# Side-chain choices in a minibinder against a Bacillales DUF5348 protein

The target is a DUF5348 domain-containing protein from Bacillales: MKLVEDTVESYRKAGSTIKRLLKEMDELMDNINIFNLDAEDVQRYFTLYKAKLGLEEAYTSIVDLSKEIQIEGYLRKNSRDRYELNSFELTSGAFLDLWQEDLEMKEGGYYKLCRIEHRGTDYYCVEMPEVNLEGLKARYRVSLL

The starting binder has 63 residues, forming two helices joined by a loop: GRAEKLATIARLTDEIKAAHAEAKALERTGDDSEPNYKRVESLADTMHSHHNTIFELQRQLAQ

Co-folded model of the target and the binder:
């Protein structure tokens, strides 16, 4: 298992470098008035903008790689009509591992990565809108970066 | 005419400013928040396209 773990650690170090670079790129690009640029520099600016977006996406993937299971339990709706997992209140857009029983096999189930959104009067799972969240076994991951 | 082209340039400039503001609002610190990369990329494409149209209109006004 050590080769995969060493690779993960290398990516985590790269993530710190990428985060610092993204902050520097934001500061530099915020000082550019795109309305003062000629056509060639506008092309360069938007090329750099897209490069920054690519780095942001890579950073998000590295953050996801660093996430660990921090909270496990059963979802319960609190007095504010929000869901909690082990006293941790969730917000719209949160990603959770939701337990799904294997209906064909009798051996239990598996965790499915799902997003929780608020729609009108209640929260729902985007991937399974018909599933009742109350009492559902779940895990929440937290980034270590 | 000239007046129409100047009005279009002004409108596209305002649209670029609005797209830039929305893109900045969608950007994240990178912890648990997930930016909408597809929306931000679409906004950047819109800004770039609008700039190209402004350049063409300015070229036409200089003729």
């Amino acid at each position: 298992m050590k080769l995969v773990e060493d690779t993960v650690e290398s990516y985590r170090k790269a993530g710190s470098t990428i985060k610092r670079l993204l902050k520097e790129m934001d500061e530099l690009m915020d000082n550019i008035n795109i309305f003062n640029l000629d056509a060639e520099d506008v092309q360069r600016y938007f090329t750099l903008y897209k490069a920054k977006l690519g780095l942001e996406e890579a950073y998000t993937s590295i953050v996801d790689l660093s996430k660990e299971i921090q909270i496990e339990g059963y979802l319960r709706k609190n007095s504010r009509d929000r869901y909690e997992l082990n006293s941790f209140e969730l917000t719209s857009g949160a990603f959770l591992d939701l337990w799904q029983e294997d209906l064909e096999m009798k051996e239990g189930g598996y965790y499915k990565l799902c997003r929780i959104e608020h729609r009108g009067t209640d929260y729902y799972c985007v991937e399974m809108p018909e599933v009742n969240l109350e009492g559902l076994k779940a895990r929440y991951r937290v980034s270590l970066l | 005419g000239r007046a129409e082209k100047l009005a279009t340039i002004a409108r596209l400039t305002d649209e670029i400013k609005a797209a830039h503001a929305e893109a900045k609002a969608l950007e994240r610190t990178g912890d648990d928040s997930e930016p909408n990369y597809k929306r931000v990329e679409s906004l950047a494409d819109t800004m770039h396209s609008h700039h190209n149209t402004i350049f063409e209109l300015q070229r036409q006004l200089a003729q």

The site on the target is mostly helical. It includes a hydrophobic patch (Ile34, Phe35, Val42 and Phe46) that continues toward Tyr49 and Leu53. Nearby lie the acidic Asp26, Asp30, Glu56 and Glu57 and the basic Lys50 and Lys52.

Every structure and binding effect described here is computed, not measured. Each candidate is made from and compared with the template, meaning the best design so far. The first template is the starting binder, which has no reliable placement on the target.

## The binder's helices and connecting loop

Candidate 1 changes Thr13 to Leu and Glu27 to Asn in helix 1, and His48 to Trp in helix 2. It is a poorer predicted binder. The edits add hydrophobic bulk and remove a negative charge, but neither version docks convincingly, so contacts cannot explain the decline.

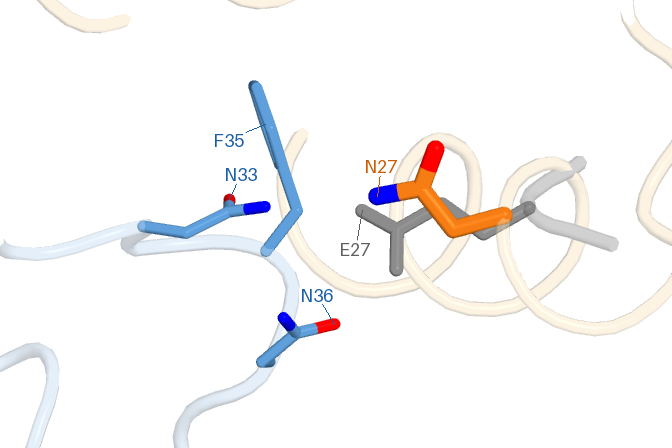
Glu27 to Asn near target Asn33, Phe35 and Asn36, with the old binder overlaid on the new pose; close-ups show the old side chain gray, the new one orange and target residues blue. Dashes in these pictures mark polar contacts in a single prediction; only those that persist from model to model count as bonds in the text.

Candidate 2, Asp31 to Leu in the loop, is predicted to be neutral. Trading a carboxylate for a greasy side chain here leaves the binder's placement unresolved, and the template stays.

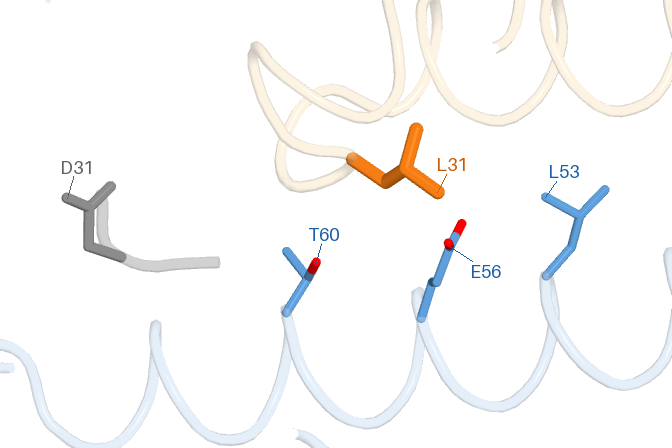
Asp31 to Leu near target Leu53, Glu56 and Thr60, with the old binder overlaid on the new pose.

Candidate 3 changes Phe55 to His, late in helix 2, and is predicted to be tolerated, without gain. The ring becomes smaller and more polar, no dependable binding mode emerges, and the edit is not kept.

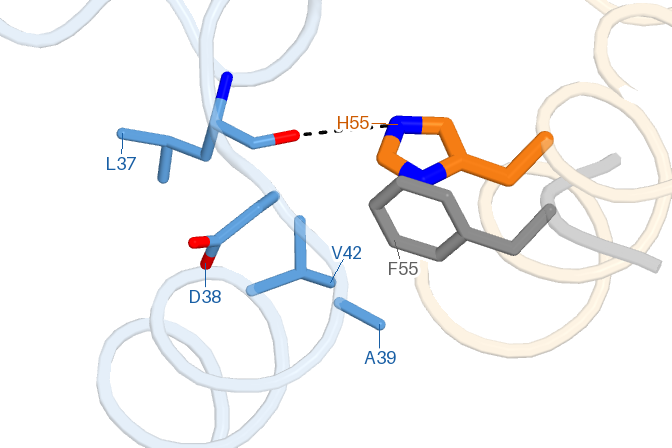
Phe55 to His beside target Leu37, Asp38, Ala39 and Val42.

Candidate 4 combines Lys24 to Leu in helix 1 with Tyr37 to Leu and Ala44 to Gly in helix 2, and is computed to be unfavorable. Glycine tends to destabilize helices and may contribute, but there are no trustworthy contacts to examine, and no edit can be singled out.

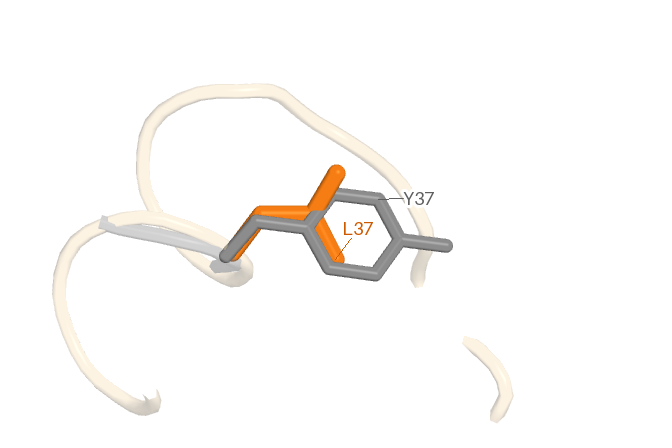
Tyr37 to Leu, with the old binder overlaid on the new pose and no target residue near enough to draw.

Candidate 5, Phe55 to Arg, is predicted to leave binding about the same. A flexible cation does no more than histidine to settle the binder on the target, so Phe55 remains.

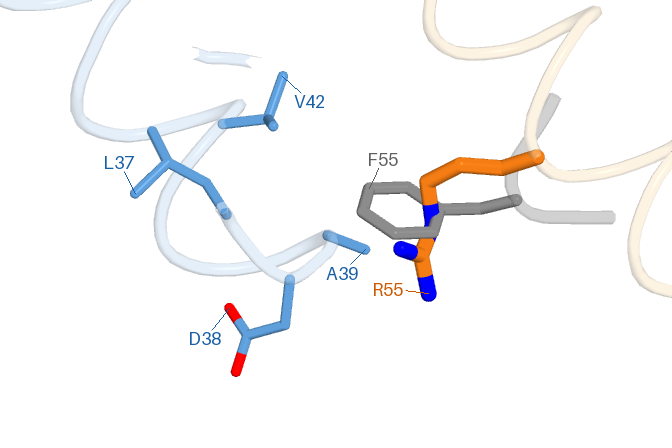
Phe55 to Arg beside target Leu37, Asp38, Ala39 and Val42.

Candidate 6 carries Glu27 to Asn, Gly30 to Met and His48 to Thr, which together are predicted to diminish binding. Losing a loop glycine or putting a beta-branched residue in a helix could strain the binder, though with the docking still uncertain this is only an inference.

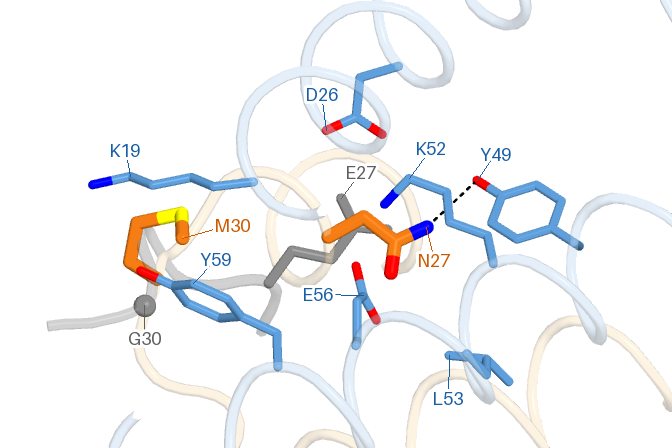
Glu27 to Asn and Gly30 to Met, with target residues including Asp26, Tyr49, Lys52 and Glu56.

Candidate 7 makes the His48 to Trp edit alone and is predicted to be deleterious. No credible interface shows why, but the result suggests that the bulky indole may account for some of candidate 1's decline.

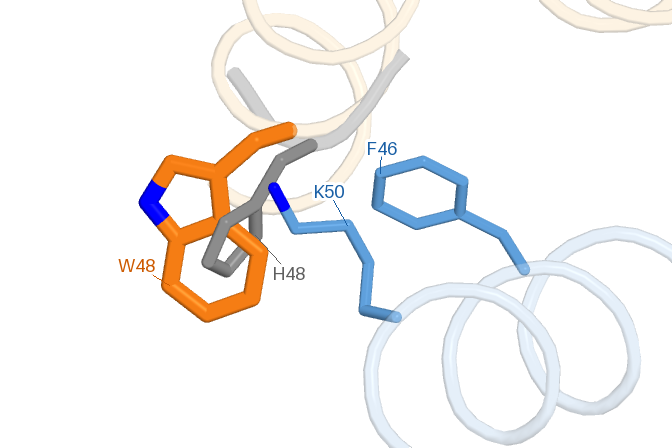
His48 to Trp near target Phe46 and Lys50, with the old binder overlaid on the new pose.

Candidate 8, Asp45 to Tyr in helix 2, is predicted to be damaging. A short acid gives way to a large aromatic ring, and the complex remains too uncertain to supply a reason. The starting binder is still the template.

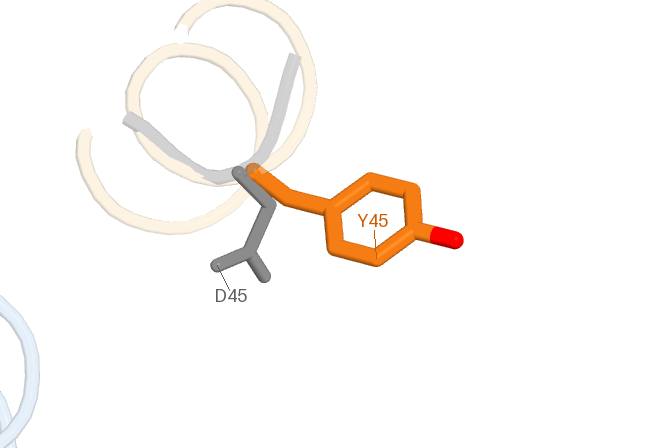
Asp45 to Tyr, with the old binder overlaid on the new pose and no target residue within drawing range.

Candidate 9 changes His51 to Phe in helix 2 and is predicted to boost binding greatly. The binder now takes a well-defined position, with Phe51 nestled among target Ile34, Phe35, Val42 and Phe46. Histidine's ring nitrogens need hydrogen-bond partners when buried, and these hydrophobic side chains offer none, so an all-carbon ring probably suits them much better. This becomes the template.

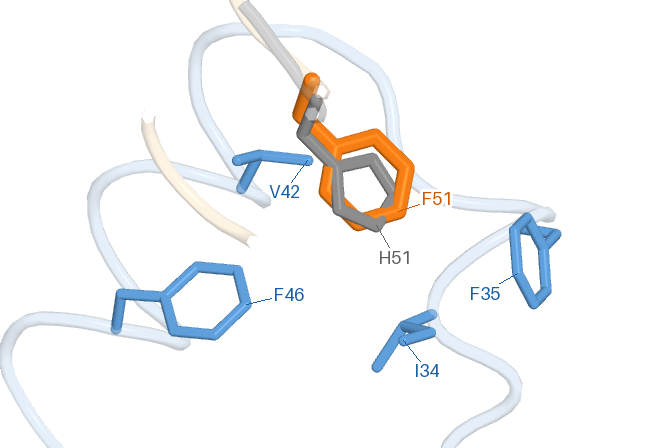
His51 to Phe among target Ile34, Phe35, Val42 and Phe46.

## The surface around target Leu53 and Glu56

Candidate 10, Val40 to Arg in helix 2, is a better predicted binder. Valine rests against target Tyr49 and Leu53, whereas arginine keeps the Leu53 contact and reaches target Glu56 to form a salt bridge. Binder Asp32 also meets target Thr60.

There are costs. Arg40 lies near the like charge of target Lys52, binder Glu41 loses its salt bridge to target Lys50, and binder Glu27 and His48 lose hydrogen bonds to target Tyr49 and Gln43, respectively. The new ion pair appears to outweigh these, and Arg40 is carried forward.

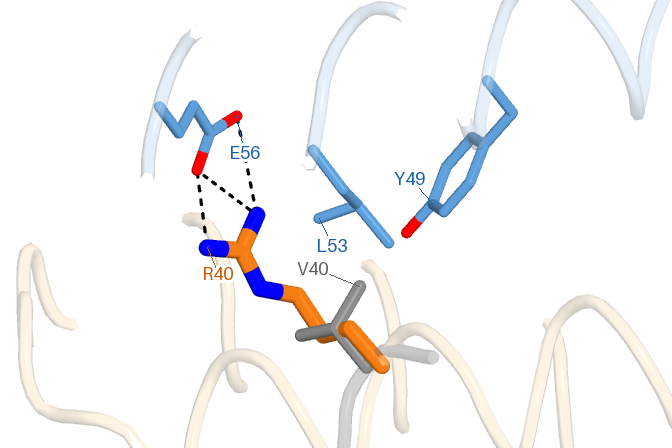
Val40 to Arg with target Tyr49, Leu53 and Glu56.

Candidate 11 changes Asp32 to Leu in the loop and is predicted to be neutral. Aspartate touches only target Thr60, while leucine lies against Glu56 and Tyr59 and hydrogen-bonds to Thr60 through its backbone. Among other shifts, binder Tyr37 loses its hydrogen bonds to target Thr60 and the Glu56 backbone. Gains and losses may cancel, and the template keeps Asp32.

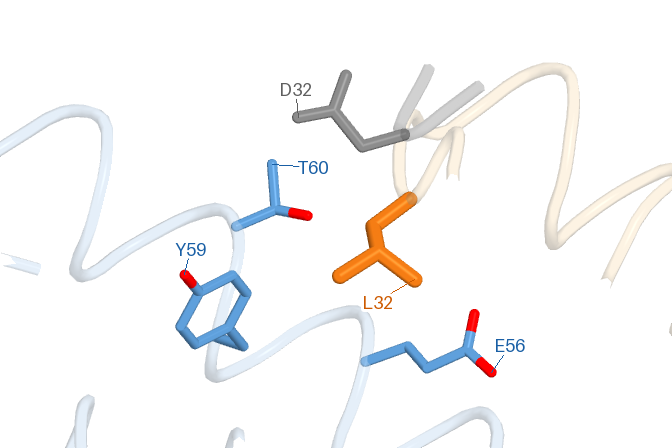
Asp32 to Leu with target Glu56, Tyr59 and Thr60.

Candidate 12 brings together Glu27 to Arg, Tyr37 to Lys and Phe55 to Val, a set predicted to be tolerated but no better. Glu27 pairs with target Lys52 yet sits near the acidic Asp26, Asp30 and Glu56. Arginine reverses this, bridging to target Asp26 and Asp30 and touching Met29 while facing the like charge of Lys52.

Meanwhile, binder Lys37 only grazes the surface where tyrosine makes hydrogen bonds, and Val55 gives up phenylalanine's contacts with target Asp38, Ala39 and Val42. Helix 1 also loses contacts with target Ile34 and Phe35. Better charge matching plausibly offsets poorer packing, and the set is not adopted.

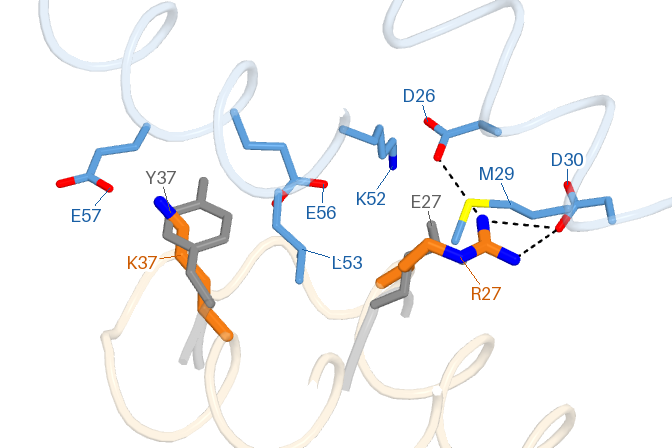
Glu27 to Arg and Tyr37 to Lys, with target residues including Asp26, Asp30, Lys52, Glu56 and Glu57.

## The stretch from target Phe46 to Glu57

Candidate 13 changes Lys24 to Asn, His48 to Ala and Phe51 to Glu, and is predicted to be severely damaging. In the template, Lys24 forms a salt bridge with target Asp30, His48 leans on target Gln43 and Phe46, and Phe51 occupies the hydrophobic patch. The variant no longer docks reliably. A carboxylate aimed at that patch is a likely culprit given candidate 9, although the other edits may share the blame.

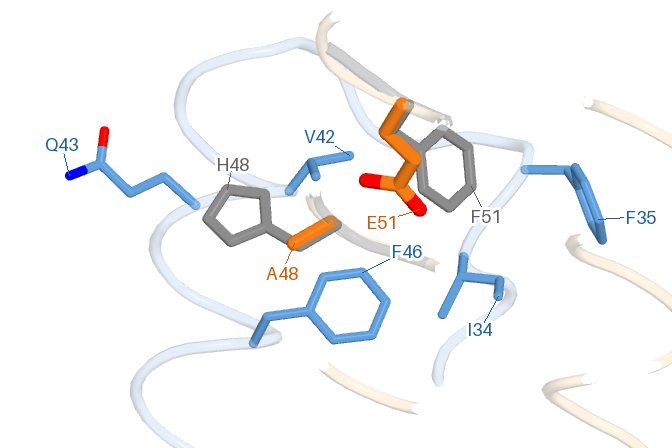
Phe51 to Glu and His48 to Ala, overlaid on the template's pose near target Ile34, Phe35, Val42, Gln43 and Phe46.

Candidate 14, Tyr37 to Arg early in helix 2, is computed to be favorable. Tyrosine contacts target Glu56 and Glu57, with hydrogen bonds to Thr60 and the Glu56 backbone. Arginine forgoes those bonds and stretches across target Leu53, Glu56 and Glu57. Binder Glu41 also gains contact with target Leu53, and binder Glu27 regains its hydrogen bond to target Tyr49.

A cation may suit this acidic area, though no salt bridge appears. Lysine makes little contact here in candidate 12, so arginine's reach and shape may matter too. Arg37 joins the template.

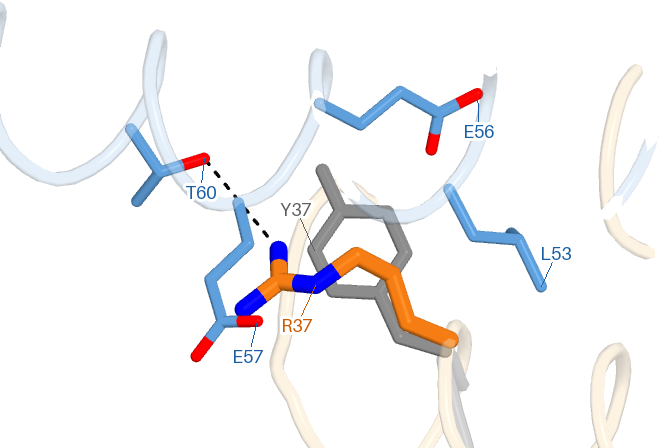
Tyr37 to Arg near target Leu53, Glu56, Glu57 and Thr60, with the old binder overlaid on the new pose.

Candidate 15, Ala44 to Trp in the middle of helix 2, is predicted to diminish binding. Alanine fits against target Phe46 and Tyr49. Tryptophan retains both, adds target Tyr45 and hydrogen-bonds to Tyr49. However, binder Arg37 and Arg40 come away from target Leu53, and binder Glu41 from target Lys50. The large ring seems to gain its contacts at its neighbors' expense, and Ala44 stays.

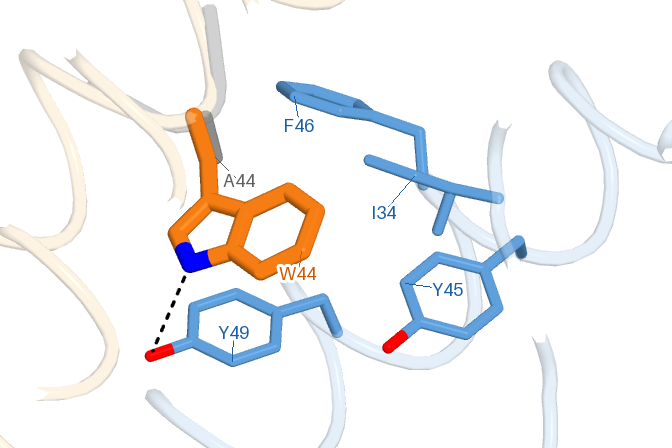
Ala44 to Trp with target Ile34, Tyr45, Phe46 and Tyr49.

## The loop end and the helix 1 flank

Candidate 16 combines Glu27 to Arg, Asp32 to Leu and Asp45 to Ser, and is predicted to be advantageous. Binder position 27 loses a hydrogen bond to target Tyr49 but exchanges repulsion from target Asp26 and Asp30 for salt bridges with both. Leu32 covers target Glu56, Tyr59 and Thr60, where aspartate only brushes Thr60. Ser45 makes no lasting contact, giving up aspartate's salt bridge to target Lys50, and binder Lys24 loses its bridge to target Asp30.

The new contacts at positions 27 and 32 offer a reasonable explanation, but no edit is isolated here, and Leu32 alone is predicted to be neutral on an earlier template. All three edits are carried forward.

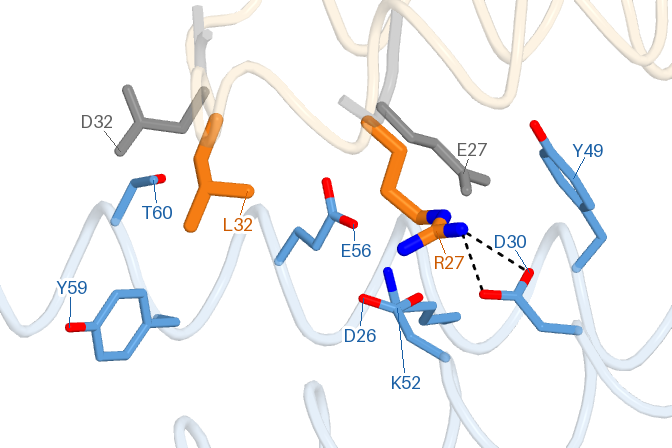
Glu27 to Arg and Asp32 to Leu, with target residues including Asp26, Asp30, Glu56, Tyr59 and Thr60.

Candidate 17 changes Arg40 back to Val and is a far poorer predicted binder. Without arginine's salt bridge to target Glu56 and its fit against Leu53, the whole placement becomes uncertain. Valine is compatible with a well-defined complex in candidate 9, so the intervening edits may have increased the reliance on Arg40, which is retained.

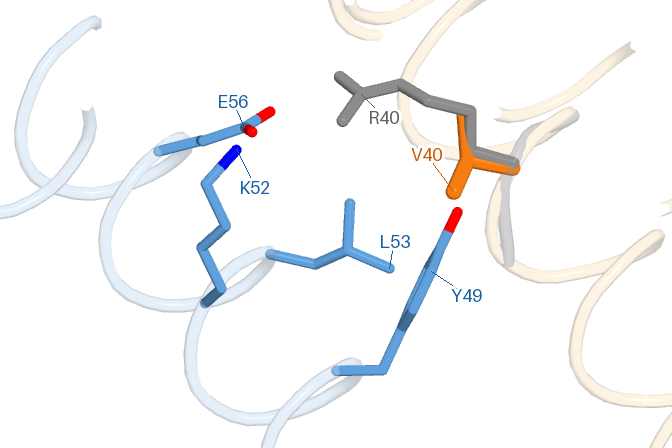
Arg40 to Val, overlaid on the template's pose near target Tyr49, Lys52, Leu53 and Glu56.

Candidate 18, His20 to Leu in helix 1, is predicted to be neutral. Both side chains lie against target Ile34, suggesting that either provides enough surface there. Binder Arg40 picks up a contact with target Tyr49 without evident benefit, and the template is unchanged.

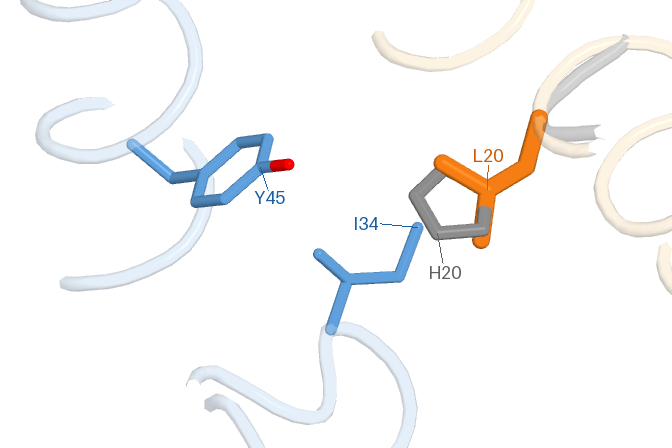
His20 to Leu near target Ile34 and Tyr45, with the old binder overlaid on the new pose.

## The whole interface

The best design overall is candidate 16: GRAEKLATIARLTDEIKAAHAEAKALRRTGDLSEPNRKRRESLASTMHSHFNTIFELQRQLAQ

It carries Glu27 to Arg, Asp32 to Leu, Tyr37 to Arg, Val40 to Arg, Asp45 to Ser and His51 to Phe. It is a far better predicted binder than the start, with a confidently modelled interface.

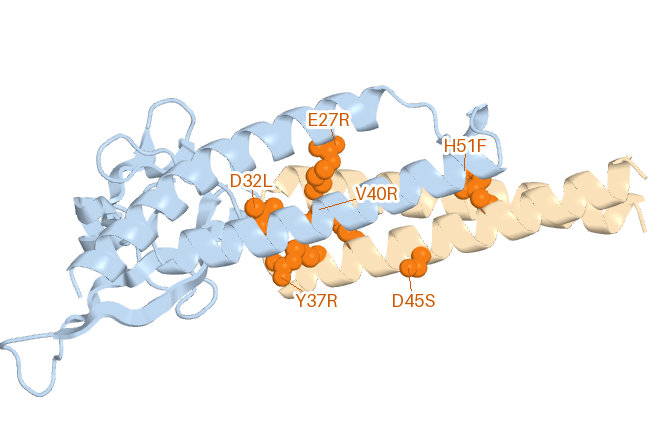
The final complex, with the target pale blue, the binder pale orange and side chains that differ from the start shown as orange spheres.

Above all, the predictions favor a nonpolar ring at binder position 51, set into the target's Ile34, Phe35, Val42 and Phe46 patch. Binder Thr13, Ile16, Lys17 and His20 border that patch from helix 1, and Met47, His48 and Phe55 from helix 2. At binder position 44, facing target Phe46 and Tyr49, a small alanine is preferred to tryptophan.

On the acidic surfaces, the predictions favor long, positive side chains: binder Arg40 bridging to target Glu56, and binder Arg37 lying across target Leu53, Glu56 and Glu57. They also favor, as a set, Arg27 facing target Asp26 and Asp30, a hydrophobic Leu32 by target Tyr59, and Ser45.

The choices to avoid are polar or charged residues at binder position 51, shortening Arg40 to valine, and bulk at position 44 that adds local contacts while costing those around it.